# A minibinder on the loops of a NADAR domain

The surface this binder covered was built mostly from loops, rich in aromatic and charged side chains, with a helical stretch along one edge. It belonged to a NADAR domain-containing protein from Dothideomycetes, and the 73-residue minibinder met it mainly with its second and third helices. All structures and effects on binding described here were computed, and none was measured at the bench.

Target sequence: MAPVFFWREFEPTYGFLSQWYECPFEVDGVKYWHAEQWMMMQKAKLFGDEEAIEAMKKTKEPRKHQGMGRKVKGYDGGKWDEHKSRIVEEGNYHKFTKTPAKEGLKQLLLDTGDRELVEASPFDRIWGVGFKADVAEQSRAAWGENLLGKAIMKVRDQIRKEEEEAKK

Starting binder: MTVEEIKDIIRNVIKNYPEDLRPLPHEIENIALAIKLQGLDEIREDGIEVAKKYGPEAVEMAKDIFEKVKEQQ

The two are predicted to dock like this:
């Protein structure tokens, strides 16, 4: 099966996989506009930066969330690295299970089947593979980590299992 | 041109821009690798489109980076 390559949130078929895709959801009474906001607020929470958390609630723009996340007080890269995959997995689970049903995001994710999900960003080798979609497949030997794709595939597997259990 | 030569160019260019716009060290490496592995001409417009989301000074910085790398090739 060919991989699913995704990058920018405005891409017509698979843009819904992007951290920047607008998909409002609520967790414990707090509203998030997209998975990026979740990730940055959990980063701020991890390091106890309450001022950053409150500022992040005041905007829906993912670029502003990212900018605030870069300035989180008390940041330690080692500690972030220990938690970042779990945080992104949690956020994507909420995104795909807690957005309004009219968005259809859960079913869109399940419809990707068992295909490899690959963030085809030419500029991100941590969350993506560091190659655009048109050259990514032929460049596999040089791929970055694709941590976002891996996180979403894990969430897809978890949701599929939950759906199968719910049918019993 | 080596990845380290490209990274040195990027580091020198970004000094002219506000610290909060500057790519982090791992992002500098990612940009340098993108240029090395995919080619400057292939990724230039994608880089500028990304920078637009951060404002006109970020676009200027991205253009400077690509122009300086092109001059050294």

A script chose the mutations, making each round's changes on the running best.

## The target's loop from Pro122 to Lys132

Round 1 introduced N30D in helix 2, where the binder's Asn30 had rested against the target's Phe123 and Arg125. With it, the predicted association improved, and the mutation was carried forward. Asp30 stayed against Arg125 and accepted a hydrogen bond from its backbone. A carboxylate is a good partner for a backbone NH, which probably outweighed the nearby negative charge of the target's Asp124.

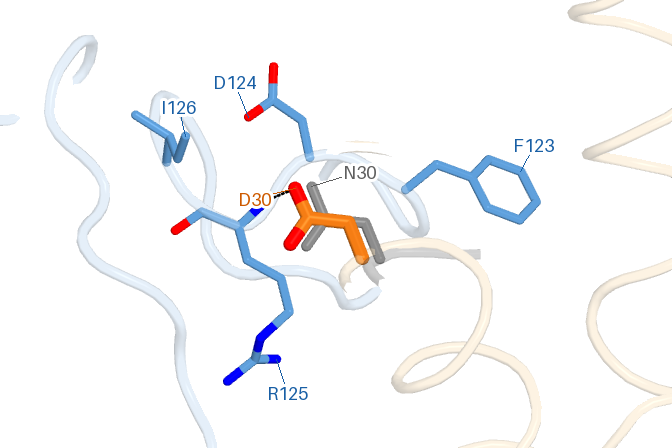
N30D beside the target's Phe123, Asp124, Arg125 and Ile126, with the old side chain gray, the new one orange and target residues blue. Here and below, any dashes link polar atoms that lie close in one sampled model; a bond that most other predictions lack is treated as absent in the text.

Round 2 paired L37M in helix 2 with I43L in helix 3. The binder's Leu37 had leaned on the target's Phe131, and Ile43 on Phe123. This variant was predicted to bind better, and both mutations were kept. Met37 remained on Phe131, while Leu43 reached the target's Pro122 as well as Phe123. The reshaped hydrophobic side chains may have fitted these rings more closely, though neither can take the credit alone.

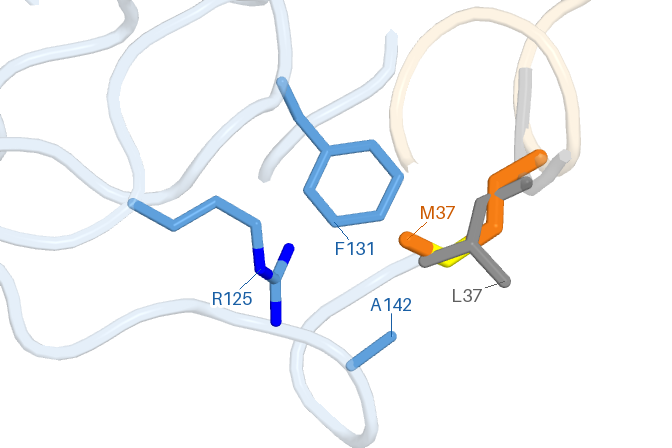
L37M with the target's Arg125, Phe131 and Ala142.

## The Arg70 and Phe131 flanks

Round 3 made L24Q in the loop before helix 2, where the binder's Leu24 lay along the target's Arg70. Carrying it, the binder was expected to bind much like the running best, which stayed in place. Gln24 made the same contact, suggesting that a polar side chain of similar reach could cover the arginine equally well.

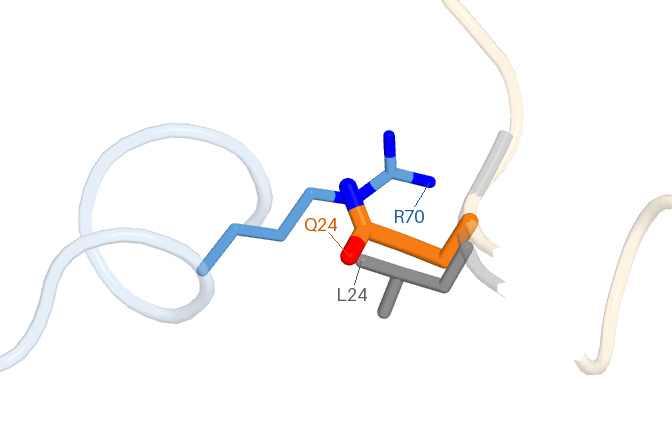
L24Q next to the target's Arg70.

In round 4 the binder was altered by M37E, replacing the methionine on the target's Phe131. Its modelled grip loosened, and Met37 stayed. Glu37 only grazed Phe131 and Arg125, forming no salt bridge with the latter. A carboxylate was presumably a poor cover for a ring that both leucine and methionine had lain against.

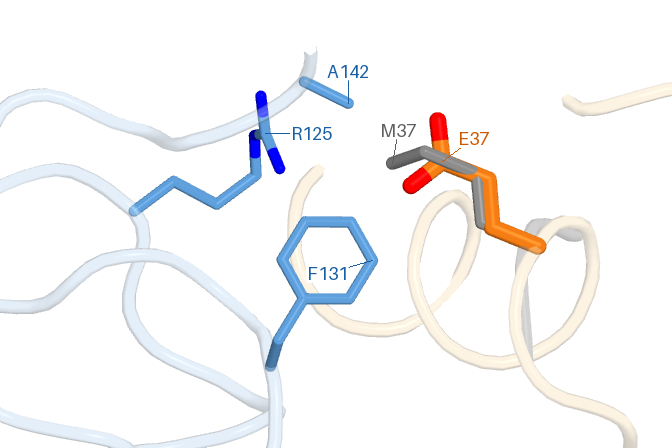
M37E among the target's Arg125, Phe131 and Ala142.

## Around Ile126 and Phe123

Round 5 brought H26D to helix 2, where the binder's His26 had sat against the target's Ile126. The predicted association deteriorated sharply, and the mutation was discarded. Asp26 found no lasting partner. It was probably too short and too highly charged to replace a ring on a hydrophobic side chain.

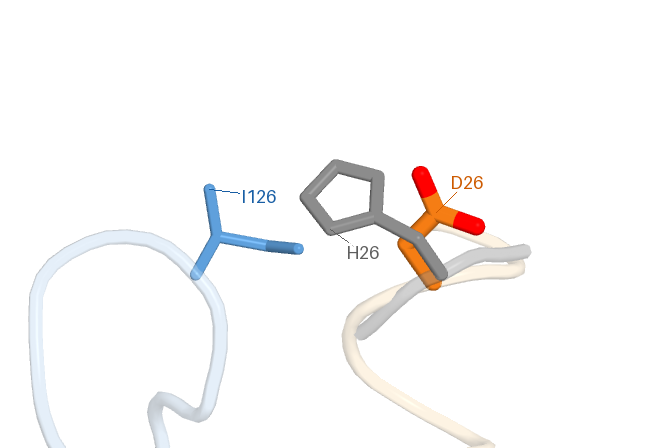
H26D beside the target's Ile126.

Round 6 tried A34V, at a helix 2 alanine whose methyl group touched the target's Phe123. The variant was dropped, with far worse predicted binding. The model could not place the binder with any certainty, so there were no new contacts to read. One plausible explanation is that the branched valine needed more room than the site offered.

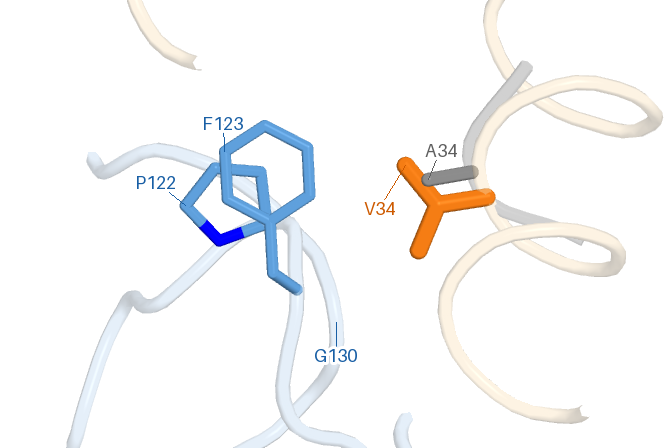
A34V with the target's Pro122, Phe123 and Gly130.

Round 7 made D46W in helix 3. The binder's Asp46 had contacted the target's Phe123 and Lys132, forming a salt bridge with the lysine. With tryptophan there, the binder was predicted to bind far worse than the running best, so Asp46 remained. No reliable arrangement of the complex emerged. Losing the charge pair and adding a bulky indole could both have contributed.

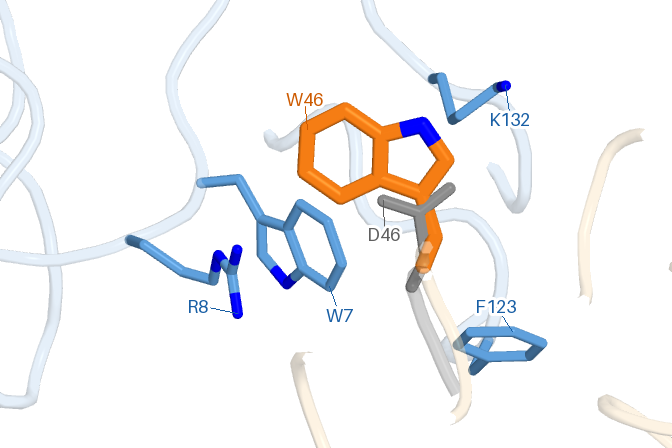
D46W among the target's Trp7, Arg8, Phe123 and Lys132.

## The Lys71 edge and the Phe123 region

In round 8 the binder received D20E, at a loop aspartate that only brushed the target's Lys71. Its computed grip weakened, and the change was set aside. Glu20 held no persistent contact with the target. So marginal a difference in contacts did not explain the result.

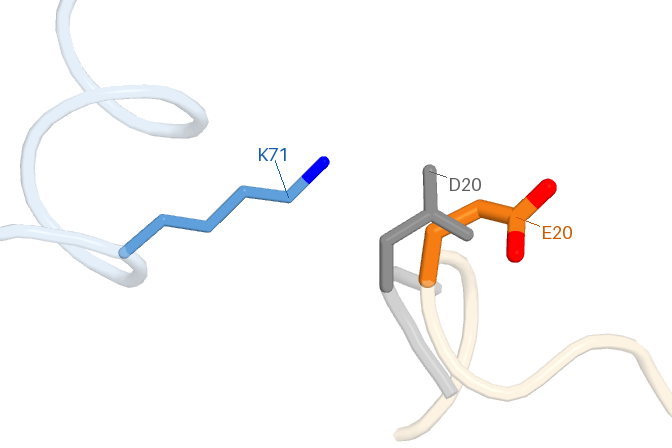
D20E near the target's Lys71.

Round 9 combined D30N and L43I, restoring two starting residues. The binder's Asp30 had been hydrogen-bonded to the backbone of the target's Arg125, and Leu43 had spanned Pro122 and Phe123. The predicted association fell off steeply, and the running best stood. Asn30 merely skimmed the target's loop, without the hydrogen bond, and Ile43 touched only Phe123. This agreed with the earlier gain from Asp30 alone, but left the share owed to position 43 unresolved.

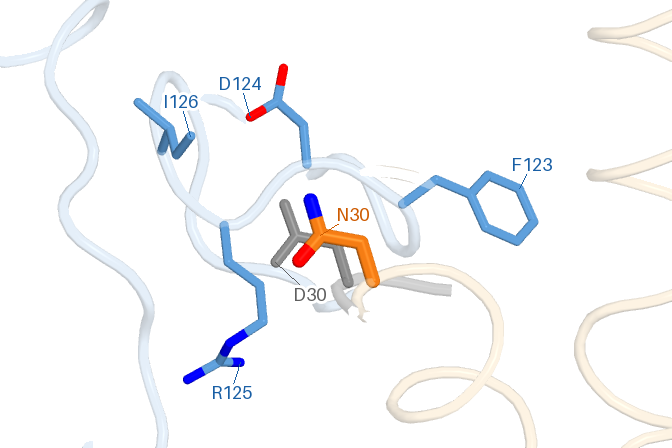
D30N beside the target's Phe123, Asp124, Arg125 and Ile126.

## Facing Arg70

Round 10 introduced E27F in helix 2, where the binder's Glu27 had formed a salt bridge with the target's Arg70. This variant was predicted to bind far worse and was rejected. Phe27 made only glancing contact with the target's Phe123 and Asp124, and the binder's Leu33 came off Arg125. New polar contacts appeared elsewhere, but the ring itself had apparently found little to bury against in charged surroundings.

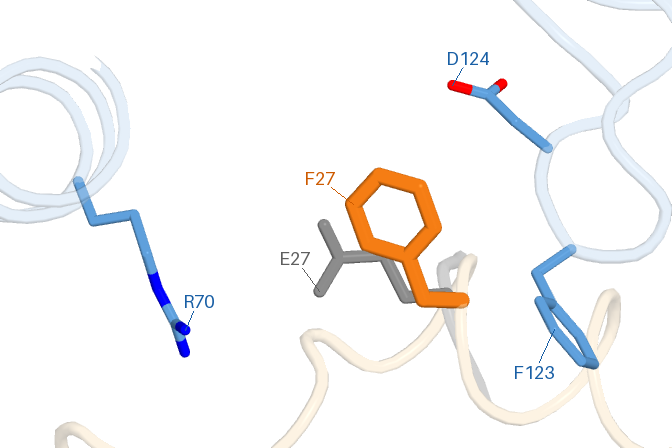
E27F with the target's Arg70, Phe123 and Asp124.

Round 11 made L24A, shortening the binder's leucine on the target's Arg70. Carrying it, the binder was expected to bind worse than the running best, and Leu24 was retained. Ala24 scarcely reached the arginine. Since glutamine had been tolerated, length seemed to matter more here than hydrophobicity.

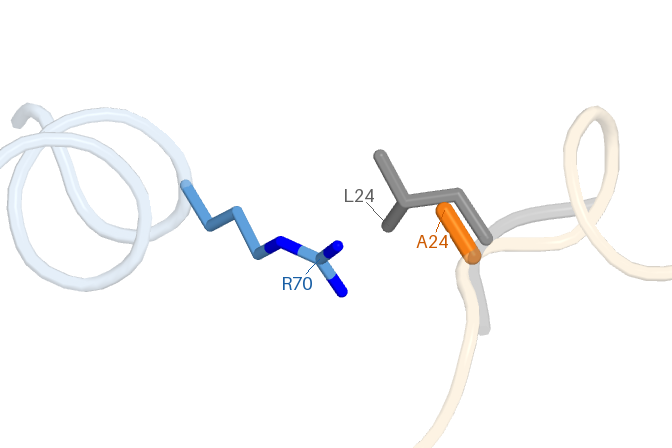
L24A next to the target's Arg70.

## Helix 3 and the target's N-terminal loop

In round 12 the binder was altered by K53Y in helix 3. Its Lys53 had formed a salt bridge with the target's Glu9, touched Trp20 and made a backbone hydrogen bond to Arg63, while lying near the like-charged Arg8. The modelled grip tightened, and the mutation joined the running best. Tyr53 lay against Arg8 and Glu9, hydrogen-bonded to both, and preserved the Trp20 and Arg63 contacts. A neutral ring with a hydroxyl probably suited this mixed-charge patch by engaging both residues without repelling either.

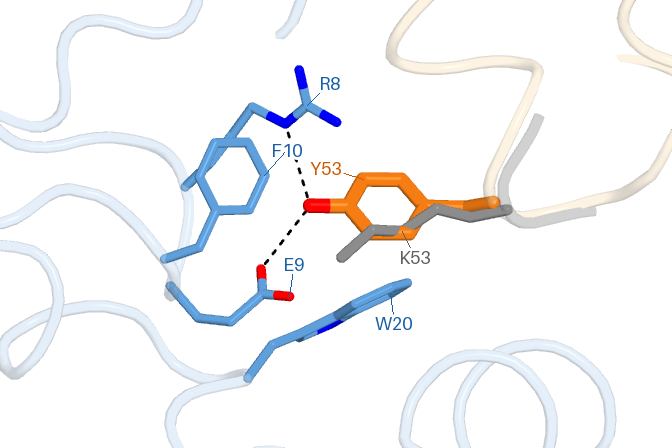
K53Y among the target's Arg8, Glu9, Phe10 and Trp20.

Round 13 paired I31L in helix 2 with E49M in helix 3. The binder's Ile31 had hardly touched the target's Phe123, and Glu49 had made a backbone hydrogen bond to Arg8. The predicted association worsened, and neither was kept. Leu31 settled on Phe123 and Met49 on Arg8, but the binder's Ala34 lost its contact with Phe123, and Tyr53 no longer rested on Glu9. The new packing may have displaced the old, though the two mutations could not be separated.

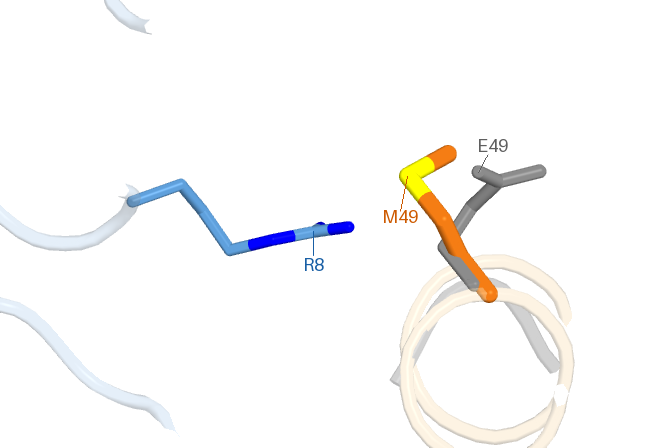
E49M beside the target's Arg8.

## Helix 2 along the target's loop

Round 14 combined L33D and A34M. The binder's Leu33 had lain along the target's Arg125, with Ala34 against Phe123. The variant was dropped, its predicted binding much poorer. Asp33 made no stable contact, while Met34 spread over the target's Pro122, Phe123 and Arg125. The binder's His26 left Ile126 and Asp30 lost its hydrogen bond, suggesting that helix 2 had been shifted, by either mutation or both.

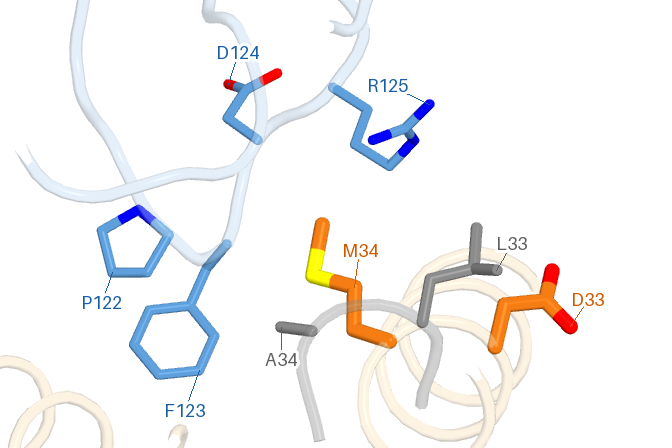
A34M and L33D with the target's Pro122, Phe123, Asp124 and Arg125.

Round 15 made Q38L. The binder's Gln38 had rested on the target's Phe131 and hydrogen-bonded to the backbone of Gly130. With leucine, the binder was predicted to bind worse than the running best, so Gln38 stayed. Leu38 still touched Phe131 but could not make the hydrogen bond, the likely cost, and the binder's Ala34 also slipped off Phe123.

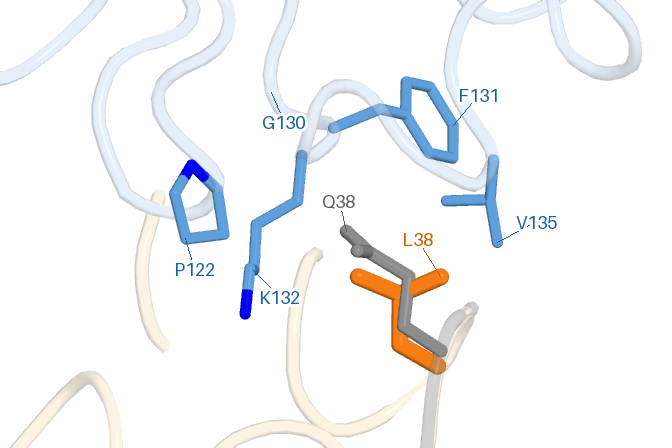
Q38L among the target's Pro122, Gly130, Phe131, Lys132 and Val135.

In round 16 the binder took A34I, again replacing the methyl group against the target's Phe123. Its computed grip loosened greatly, and the alanine was retained. Ile34 contacted Pro122, Phe123 and Arg125, yet the wider contact brought no benefit. Together with valine, and less cleanly methionine, this suggested that helix 2 needed a small residue here to seat properly.

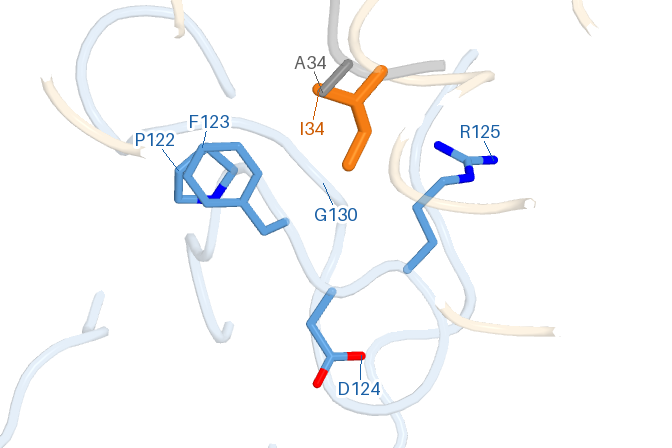
A34I with the target's Pro122, Phe123, Asp124, Arg125 and Gly130.

Round 17 introduced E27R, reversing the charge of the binder's glutamate that paired with the target's Arg70. The predicted association held about level, and the running best was unchanged. Arg27 instead formed a salt bridge with the target's Asp124 and a hydrogen bond to the backbone of Phe123, while the binder's Ala34 lost touch with that residue. Either charge could apparently find a partner here, as phenylalanine had not.

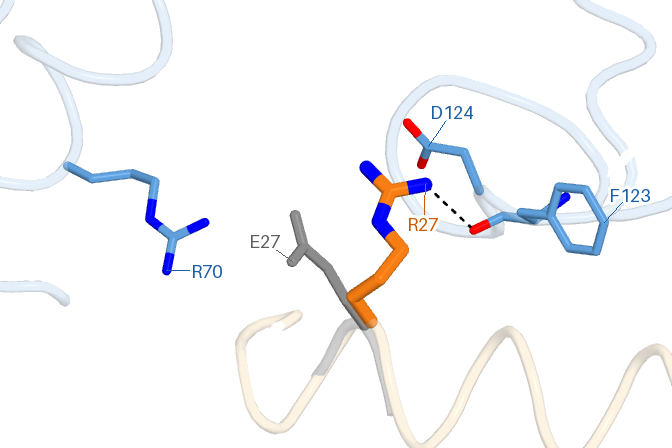
E27R with the target's Arg70, Phe123 and Asp124.

## What this target wants from a binder

The best design overall came from round 12 and carried N30D, L37M, I43L and K53Y. It was predicted to bind far better than the starting design, with a confidently modelled interface.

Final binder: MTVEEIKDIIRNVIKNYPEDLRPLPHEIEDIALAIKMQGLDELREDGIEVAKYYGPEAVEMAKDIFEKVKEQQ

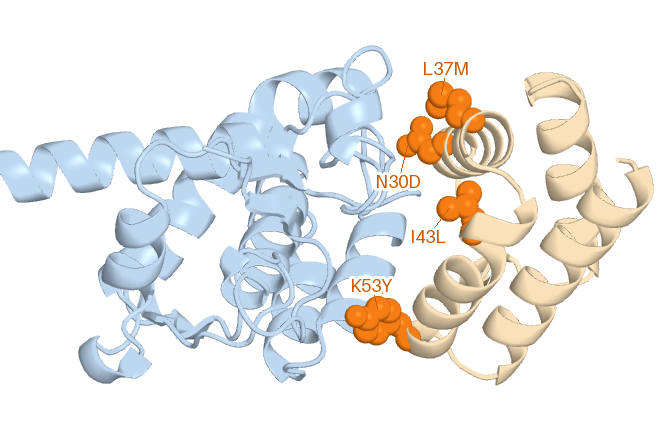
The whole final complex, with the target pale blue, the binder pale orange and side chains that differ from the start as orange spheres.

The predictions favored a close fit around the target's Phe123, with a small alanine at binder position 34 and hydrophobic side chains at 43 and 50, though Val50 was never varied. They also favored nonpolar cover for the target's Phe131 at position 37 and a histidine on Ile126 at position 26.

Polar side chains did best where they had specific partners: the binder's Asp30 and Gln38 on the target's loop backbone, Asp46 with Lys132, and Tyr53 with Arg8 and Glu9. Position 27 accepted glutamate or arginine, and position 24 needed enough length to reach the target's Arg70, which leucine or glutamine supplied.

The changes to avoid, on these predictions, were added bulk at 34, carboxylates at 26 or 37, shortening at 24, lengthening Asp20, and hydrophobic replacements for the polar residues at 27, 38 and 46.